# Tuning a nanobody against a DUF3343 domain-containing protein

The site on this DUF3343 domain-containing protein from Eubacteriales posed a mixed chemical problem. Aromatic and methionine side chains lay beside charged and polar ones, so a binder had to cover an oily surface while accommodating groups that are costly to strip of water.

Target sequence: MRRPELEYLLTFSSFYKAMYARDKLMEQGIHSKQQRVPTQLLRTCGQALLVTGYDLQRIIAVLSENQISTRGIFQAVTSNGTKEYQHI

Starting nanobody: QVQLVESGGGLVQAGGSLRLSCAASGFTFPIYFMAWYRQAPGKQRELVAAIRDDGETGYADFVKGRFTISRGNAKNTVYLQMNSLSVEDTAVYYCATDPEDEGSPGYMYWGQGTQVTVSS

A model of the two together, with the target as the first chain:
């Protein structure tokens, strides 16, 4: 049984862009953790923000209001007791 | 314990230059990114420039090539060379880092800041 989680990885093409996005999310009370993108998710090296416990539409609203583009957004999905990230 | 101490701020005329320094201690400086932020009165703190441990740099759009971030790992110091300053650059400038890789924005360490005032 696949079960989507309230947990997202926001991916970015550069270190600076991830920092900027992290700052804008924090201004709206959305906490995130900056980390390197797992190579299994994207072929290019990059940075990601891990955002847990927030509604996706709220996250997207902050990104849109600040003209922040991502390289892709992934949602955590629990499948057979293991957590994987699915591109959304 | 992490300590960041900014210096080099002051009063400068528009078109002038300043060089800010941030002395760092209490962590393994060469393996962590360093960043400069600024905060003008009545505004939120904003990212100005960042430098990664491998030397990659990034700048806010408003910098427009006027500022250069650099680091001297032998001196545990990060620098911000600011040229062609305008009144809009007036702010308290902070250096920052996150030596705990897993940290959220609330785990970043900040200096106490250095005032930059640009007069017309």
């Amino acid at each position: 049984m696949r079960r989507p989680e309230l947990e997202y990885l926001l991916t970015f093409s550069s270190f600076y862009k991830a920092m900027y996005a992290r700052d804008k999310l924090m201004e709206q009370g959305i906490h995130s953790k900056q980390q390197r993108v797992p190579t299994q998710l994207l072929r290019t090296c990059g940075q990601a923000l891990l955002v847990t416990g927030y509604d996706l539409q709220r996250i997207i609203a902050v990104l849109s209001e600040n003209q922040i583009s991502t390289r892709g957004i992934f949602q955590a999905v629990t499948s057979n007791g293991t957590k994987e990230y699915q591109h959304i | 314990q992490v300590q960041l101490v900014e210096s080099g701020g002051g009063l400068v005329q528009a078109g002038g230059s300043l060089r800010l320094s941030c002395a760092a201690s209490g962590f393994t400086f060469p393996i962590y990114f360093m960043a400069w932020y600024r905060q003008a009165p009545g505004k939120q703190r904003e990212l100005v420039a960042a430098i990664r441990d491998d030397g990659e740099t990034g700048y806010a759009d408003f910098v427009k090539g006027r500022f250069t971030i650099s680091r001297g790992n032998a001196k545990n110091t990060v620098y911000l060379q600011m040229n062609s300053l305008s009144v809009e650059d007036t702010a308290v400038y902070y250096c920052a880092t996150d030596p705990e890789d897993e940290g959220s924005p609330g785990y970043m360490y900040w200096g106490q800041g250095t005032q930059v005032t640009v007069s017309s």

Residues are numbered sequentially along each chain, not by an antibody scheme. Every structure and binding outcome described here was computed rather than measured.

In the starting model, the binder's Phe33, Leu47, Ala50 and Arg52 covered a helical patch formed by target Phe15, Tyr16 and Met19. Binder Tyr37 hydrogen-bonded to target Asp23, and binder Asp98 paired with target Arg22. Each trial altered the best design so far, called the reference, and was compared with it.

## Trial 1: Y59F

Binder Tyr59, in CDR2, only grazed target Tyr16. Removing its hydroxyl had a neutral predicted effect, and the reference stood. Phe59 made the same marginal contact, suggesting that the hydroxyl contributed little.

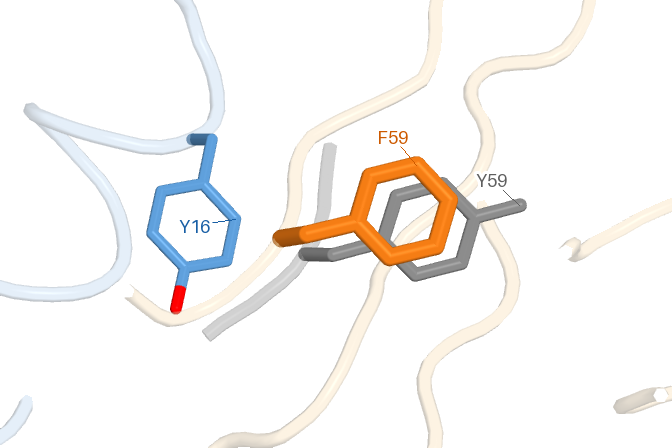
Y59F beside target Tyr16, with the old side chain in gray, the new one in orange and target residues in blue. The close-ups each come from a single predicted structure, whose polar contacts are dashed; only those that persist from model to model count as bonds in the text.

## Trial 2: E56D

Glu56 of CDR2 brushed target Phe15. Shortening it to aspartate made no appreciable predicted difference and was not adopted. Asp56 kept both the charge and the glancing contact.

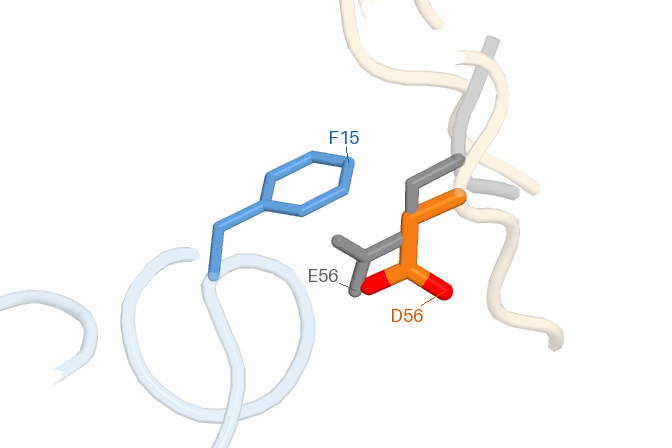
E56D near target Phe15.

## Trial 3: P105F

Phenylalanine replaced Pro105, a CDR3 residue with no consistent target partner. The predicted effect was neutral, so proline stayed. The new ring lay against target Ser32, Lys33 and Leu50, and hydrogen bonds to the target backbone appeared elsewhere. Added contacts alone did not guarantee an improvement.

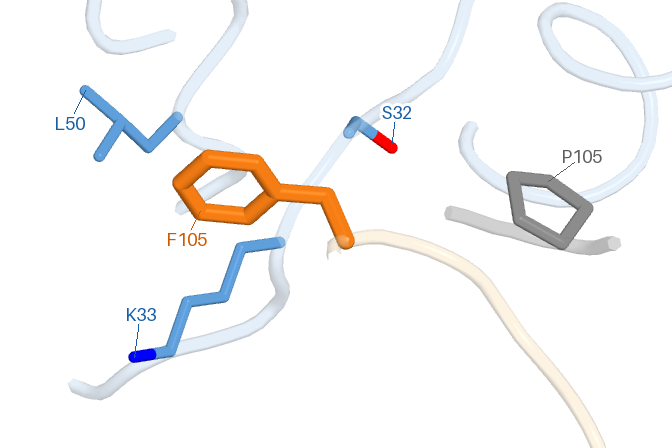
P105F with target Ser32, Lys33 and Leu50, the old binder overlaid on the new pose.

## Trial 4: I51M

Ile51, in CDR2, made only faint contact with target Phe15. The predicted effect of methionine was positive, and this design became the reference. Met51 touched Phe15 just as faintly, so the contacts did not explain the gain.

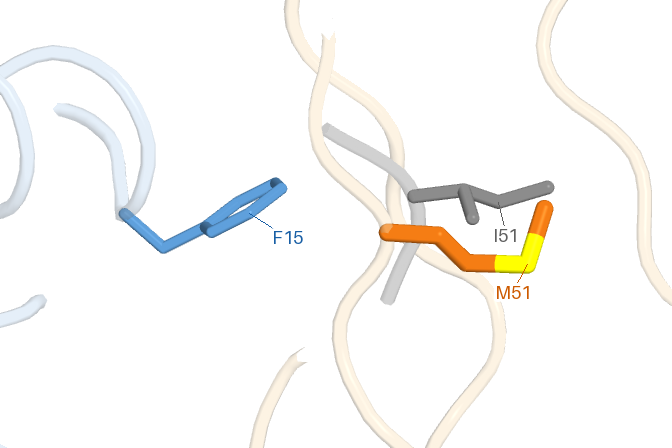
I51M near target Phe15.

## Trial 5: G58L

Gly58 of CDR2 skimmed target Phe15 and Tyr16. Introducing leucine had a negative predicted effect, and the change was dropped. The complex could not be modelled reliably, so crowding by the added side chain was only a possible cause.

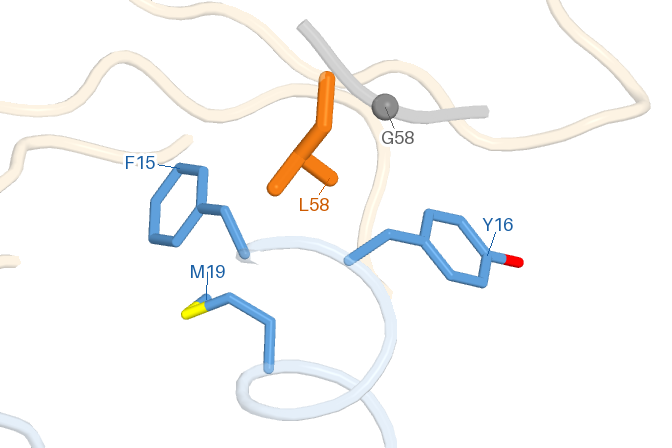
G58L with target Phe15, Tyr16 and Met19.

## Trial 6: D98Q

Asp98, in CDR3, formed a salt bridge with target Arg22. With uncharged glutamine in its place, the predicted effect was strongly positive, and D98Q joined I51M in the reference.

Gln98 rested against target Gln34 and hydrogen-bonded to its backbone. Binder Tyr32 gained contact with target Gln35, and binder Pro105 and Tyr107 with target His31, although binder Ala60 lost its backbone hydrogen bond to target Tyr16. Glutamine is longer than aspartate and can donate hydrogen bonds, which probably helped seat the binder along the target's strand.

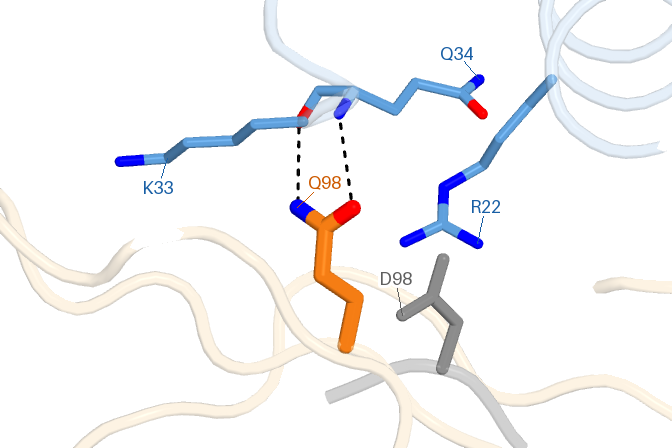
D98Q with target Arg22, Lys33 and Gln34.

## Trial 7: F33L

Phe33 of CDR1 lay against target Phe15, Met19 and Gln34. Leucine had a strongly negative predicted effect and was rejected. Leu33 still reached Phe15 and Met19 but not Gln34, and binder Pro105 lost its backbone hydrogen bond to target His31. The smaller side chain may have filled this space less well.

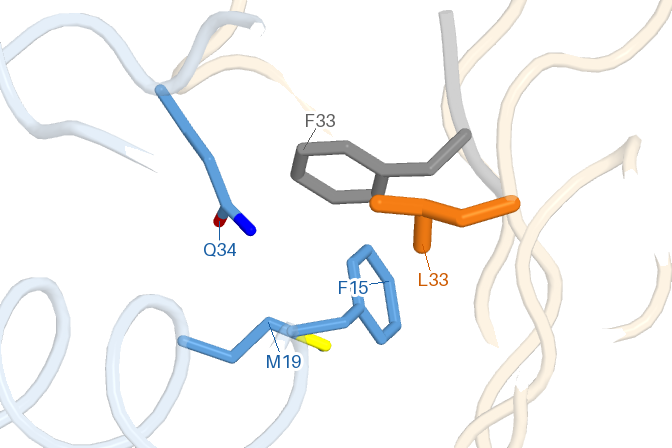
F33L with target Phe15, Met19 and Gln34.

## Trial 8: F33Y

This change added a hydroxyl to the same ring between target Phe15, Met19 and Gln34. The predicted effect was strongly negative, and phenylalanine stayed. Tyr33 retained only Met19, while binder Tyr32 and Asp54 lost contacts along the target's strand. The position probably had little room for an extra polar group.

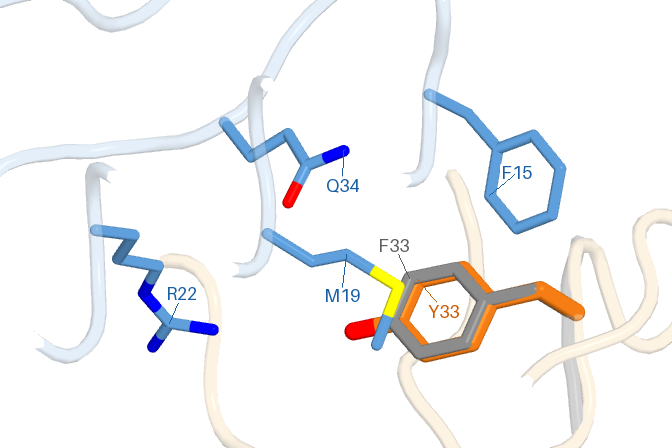
F33Y with target Phe15, Met19, Arg22 and Gln34, the old binder overlaid on the new pose.

## Trial 9: D54N

Asp54, in CDR2, formed a salt bridge with target Arg36. Swapping it for asparagine was predicted to have a negative effect, leaving the reference unchanged. Asn54 had no lasting partner, and binder Glu100 paired with Arg36 instead. Because asparagine and aspartate are similar in size, the lost charge was the likely cause.

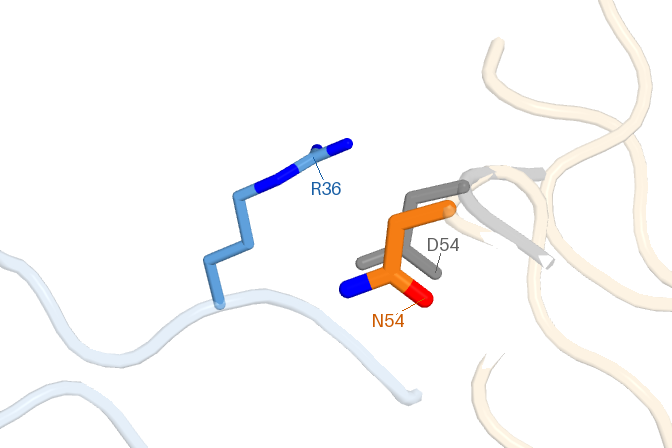
D54N near target Arg36.

## Trial 10: R52Q

Arg52 of CDR2 leaned on target Phe15 and Gln47, close to the like charge of target Arg36. Glutamine gave a negative predicted effect and was not kept. Gln52 held only Phe15, and Arg36 switched from binder Asp54 to Glu100. Arginine's reach apparently outweighed any repulsion.

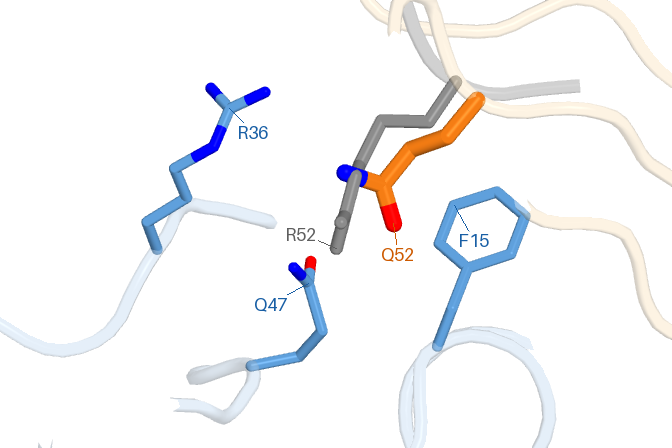
R52Q with target Phe15, Arg36 and Gln47.

## Trial 11: E56I

Binder Glu56, at the fringe of target Phe15, became isoleucine. The predicted effect was neutral, and glutamate remained. Ile56 made fuller contact with the ring, but extra hydrophobic surface there seemed to add little.

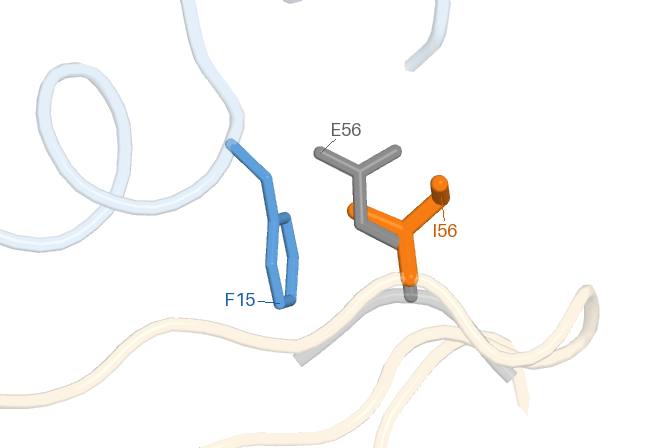
E56I beside target Phe15.

## Trial 12: D53W

Tryptophan replaced Asp53, another CDR2 acid paired with target Arg36. A strongly negative predicted effect ruled this change out. Trp53 found no stable contact, and binder Gln98 no longer rested against target Gln34. Binder Glu100 engaged Arg36, but that presumably could not offset the lost charge and added bulk.

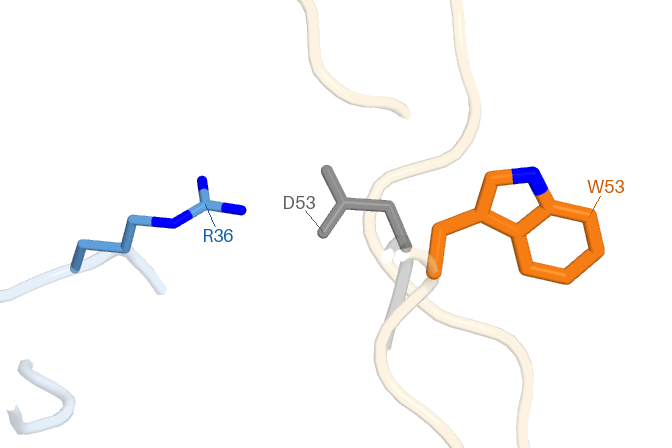
D53W near target Arg36.

## Trial 13: M108Y

Met108, in CDR3, lay along target Arg22. For tyrosine, the predicted effect was negative, so methionine was retained. Tyr108 kept that contact and hydrogen-bonded to target Gln34, and other polar contacts formed. However, binder Asp54 lost target Arg36, and binder Gly106 lost target Arg22. The rigid ring may have forced an unfavorable trade.

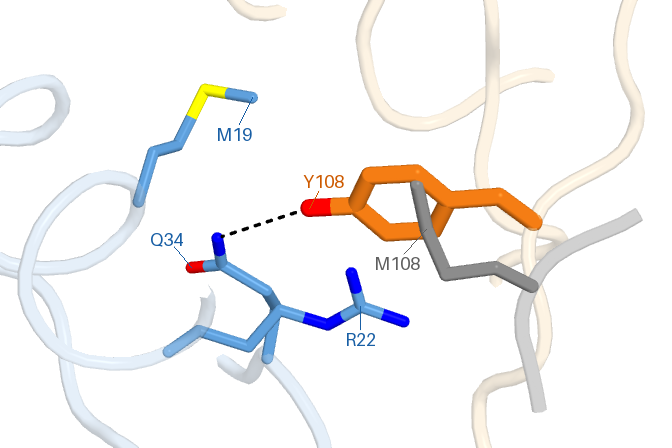
M108Y with target Met19, Arg22 and Gln34.

## Trial 14: D101Y

Asp101 of CDR3 scarcely reached target Lys33. Tyrosine had a positive predicted effect and was carried forward with I51M and D98Q. Tyr101 remained just as peripheral, and the contacts offered no clear reason for the improvement.

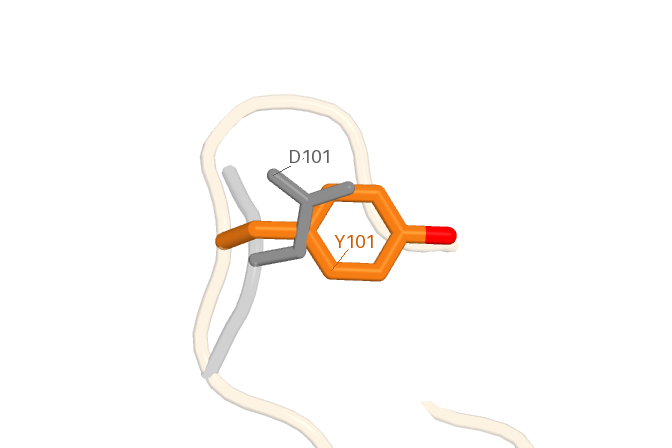
D101Y, with no target residue close enough to draw.

## Trial 15: F33L

Leucine was tried in the updated reference, where binder Phe33 still touched target Phe15, Met19 and Gln34. The predicted effect was negative, and the change was discarded. This time Leu33 kept Phe15 and Gln34 but lost Met19. In both backgrounds, leucine seemed too small to span the surface that phenylalanine covered.

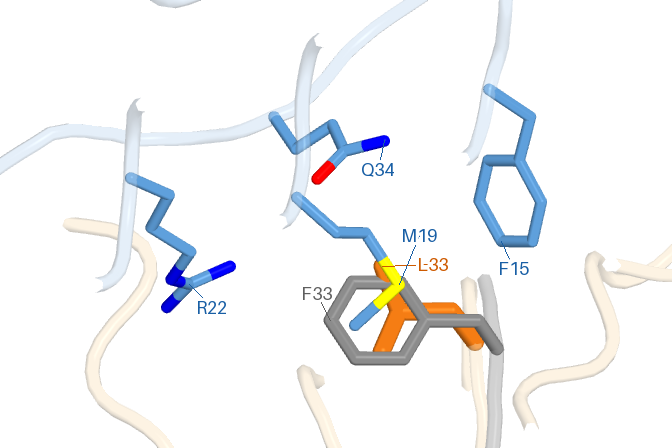
F33L with target Phe15, Met19, Arg22 and Gln34.

## Trial 16: Y59K

Binder Tyr59, still just brushing target Tyr16, became lysine. The predicted effect was neutral, and the reference held. Lys59 made similarly slight contact. Together with Y59F, this suggested a tolerant position.

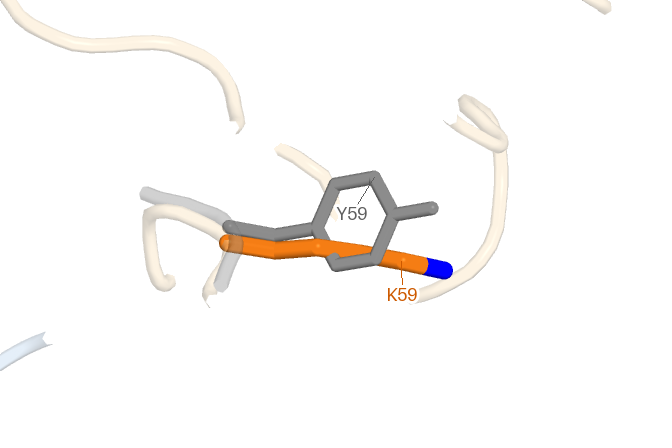
Y59K, with no target residue near enough to show.

## Trial 17: G106V

Gly106, in CDR3, hydrogen-bonded to target Arg22 through its backbone. Valine produced a strongly negative predicted effect and was rejected. Val106 made no persistent contact, and binder Tyr32 came away from target Gln34, Gln35 and Arg36. A branched side chain may have prevented a loop shape that glycine allowed.

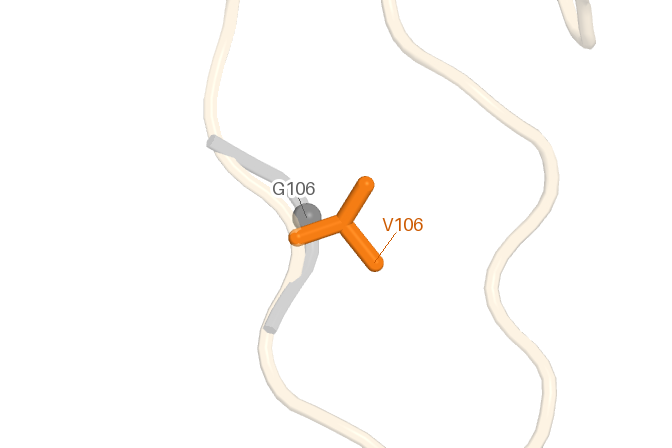
G106V, with the old binder overlaid on the new pose and no target residue close enough to draw.

## The final design: I51M, D98Q and D101Y

The best design came from trial 14, and the combined predicted effect of its changes was strongly positive relative to the start. Its interface was modelled with confidence.

Final nanobody: QVQLVESGGGLVQAGGSLRLSCAASGFTFPIYFMAWYRQAPGKQRELVAAMRDDGETGYADFVKGRFTISRGNAKNTVYLQMNSLSVEDTAVYYCATQPEYEGSPGYMYWGQGTQVTVSS

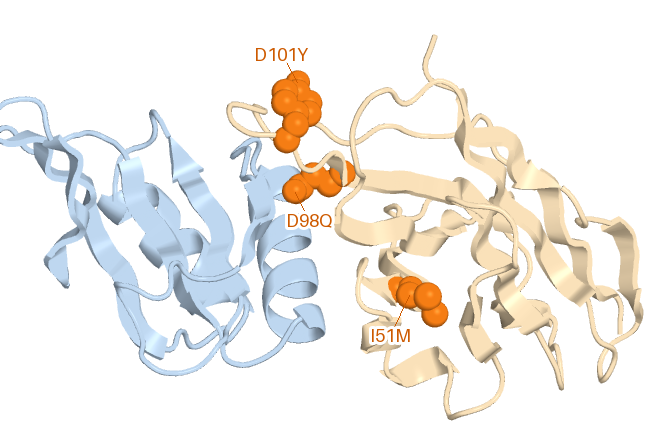
The final complex, with the target in pale blue, the binder in pale orange and the changed side chains as orange spheres.

## What this target wants from a binder

The predictions favor a binder that engages both the helical patch and the neighboring strand. Over target Phe15, Tyr16 and Met19, they favor hydrophobic cover from binder Phe33, Leu47 and Ala50, supported by the long side chain of Arg52. Binder Tyr37 supplies a hydrogen bond to target Asp23.

Along the strand, they favor glutamine at binder position 98 for the backbone of target Gln34, with binder Tyr32 lying alongside, and acids at binder positions 53 and 54 for target Arg36. Near target Arg22, they favor the binder's small Gly106 and flexible Met108. Binder Met51 and Tyr101 are also preferred, for reasons the contacts leave open.

The predictions disfavor shrinking or hydroxylating binder Phe33, shortening Arg52, removing the acids at 53 and 54, or adding bulk at 58, 106 and 108. Positions 56, 59 and 105 tolerated the changes tried, but without predicted benefit.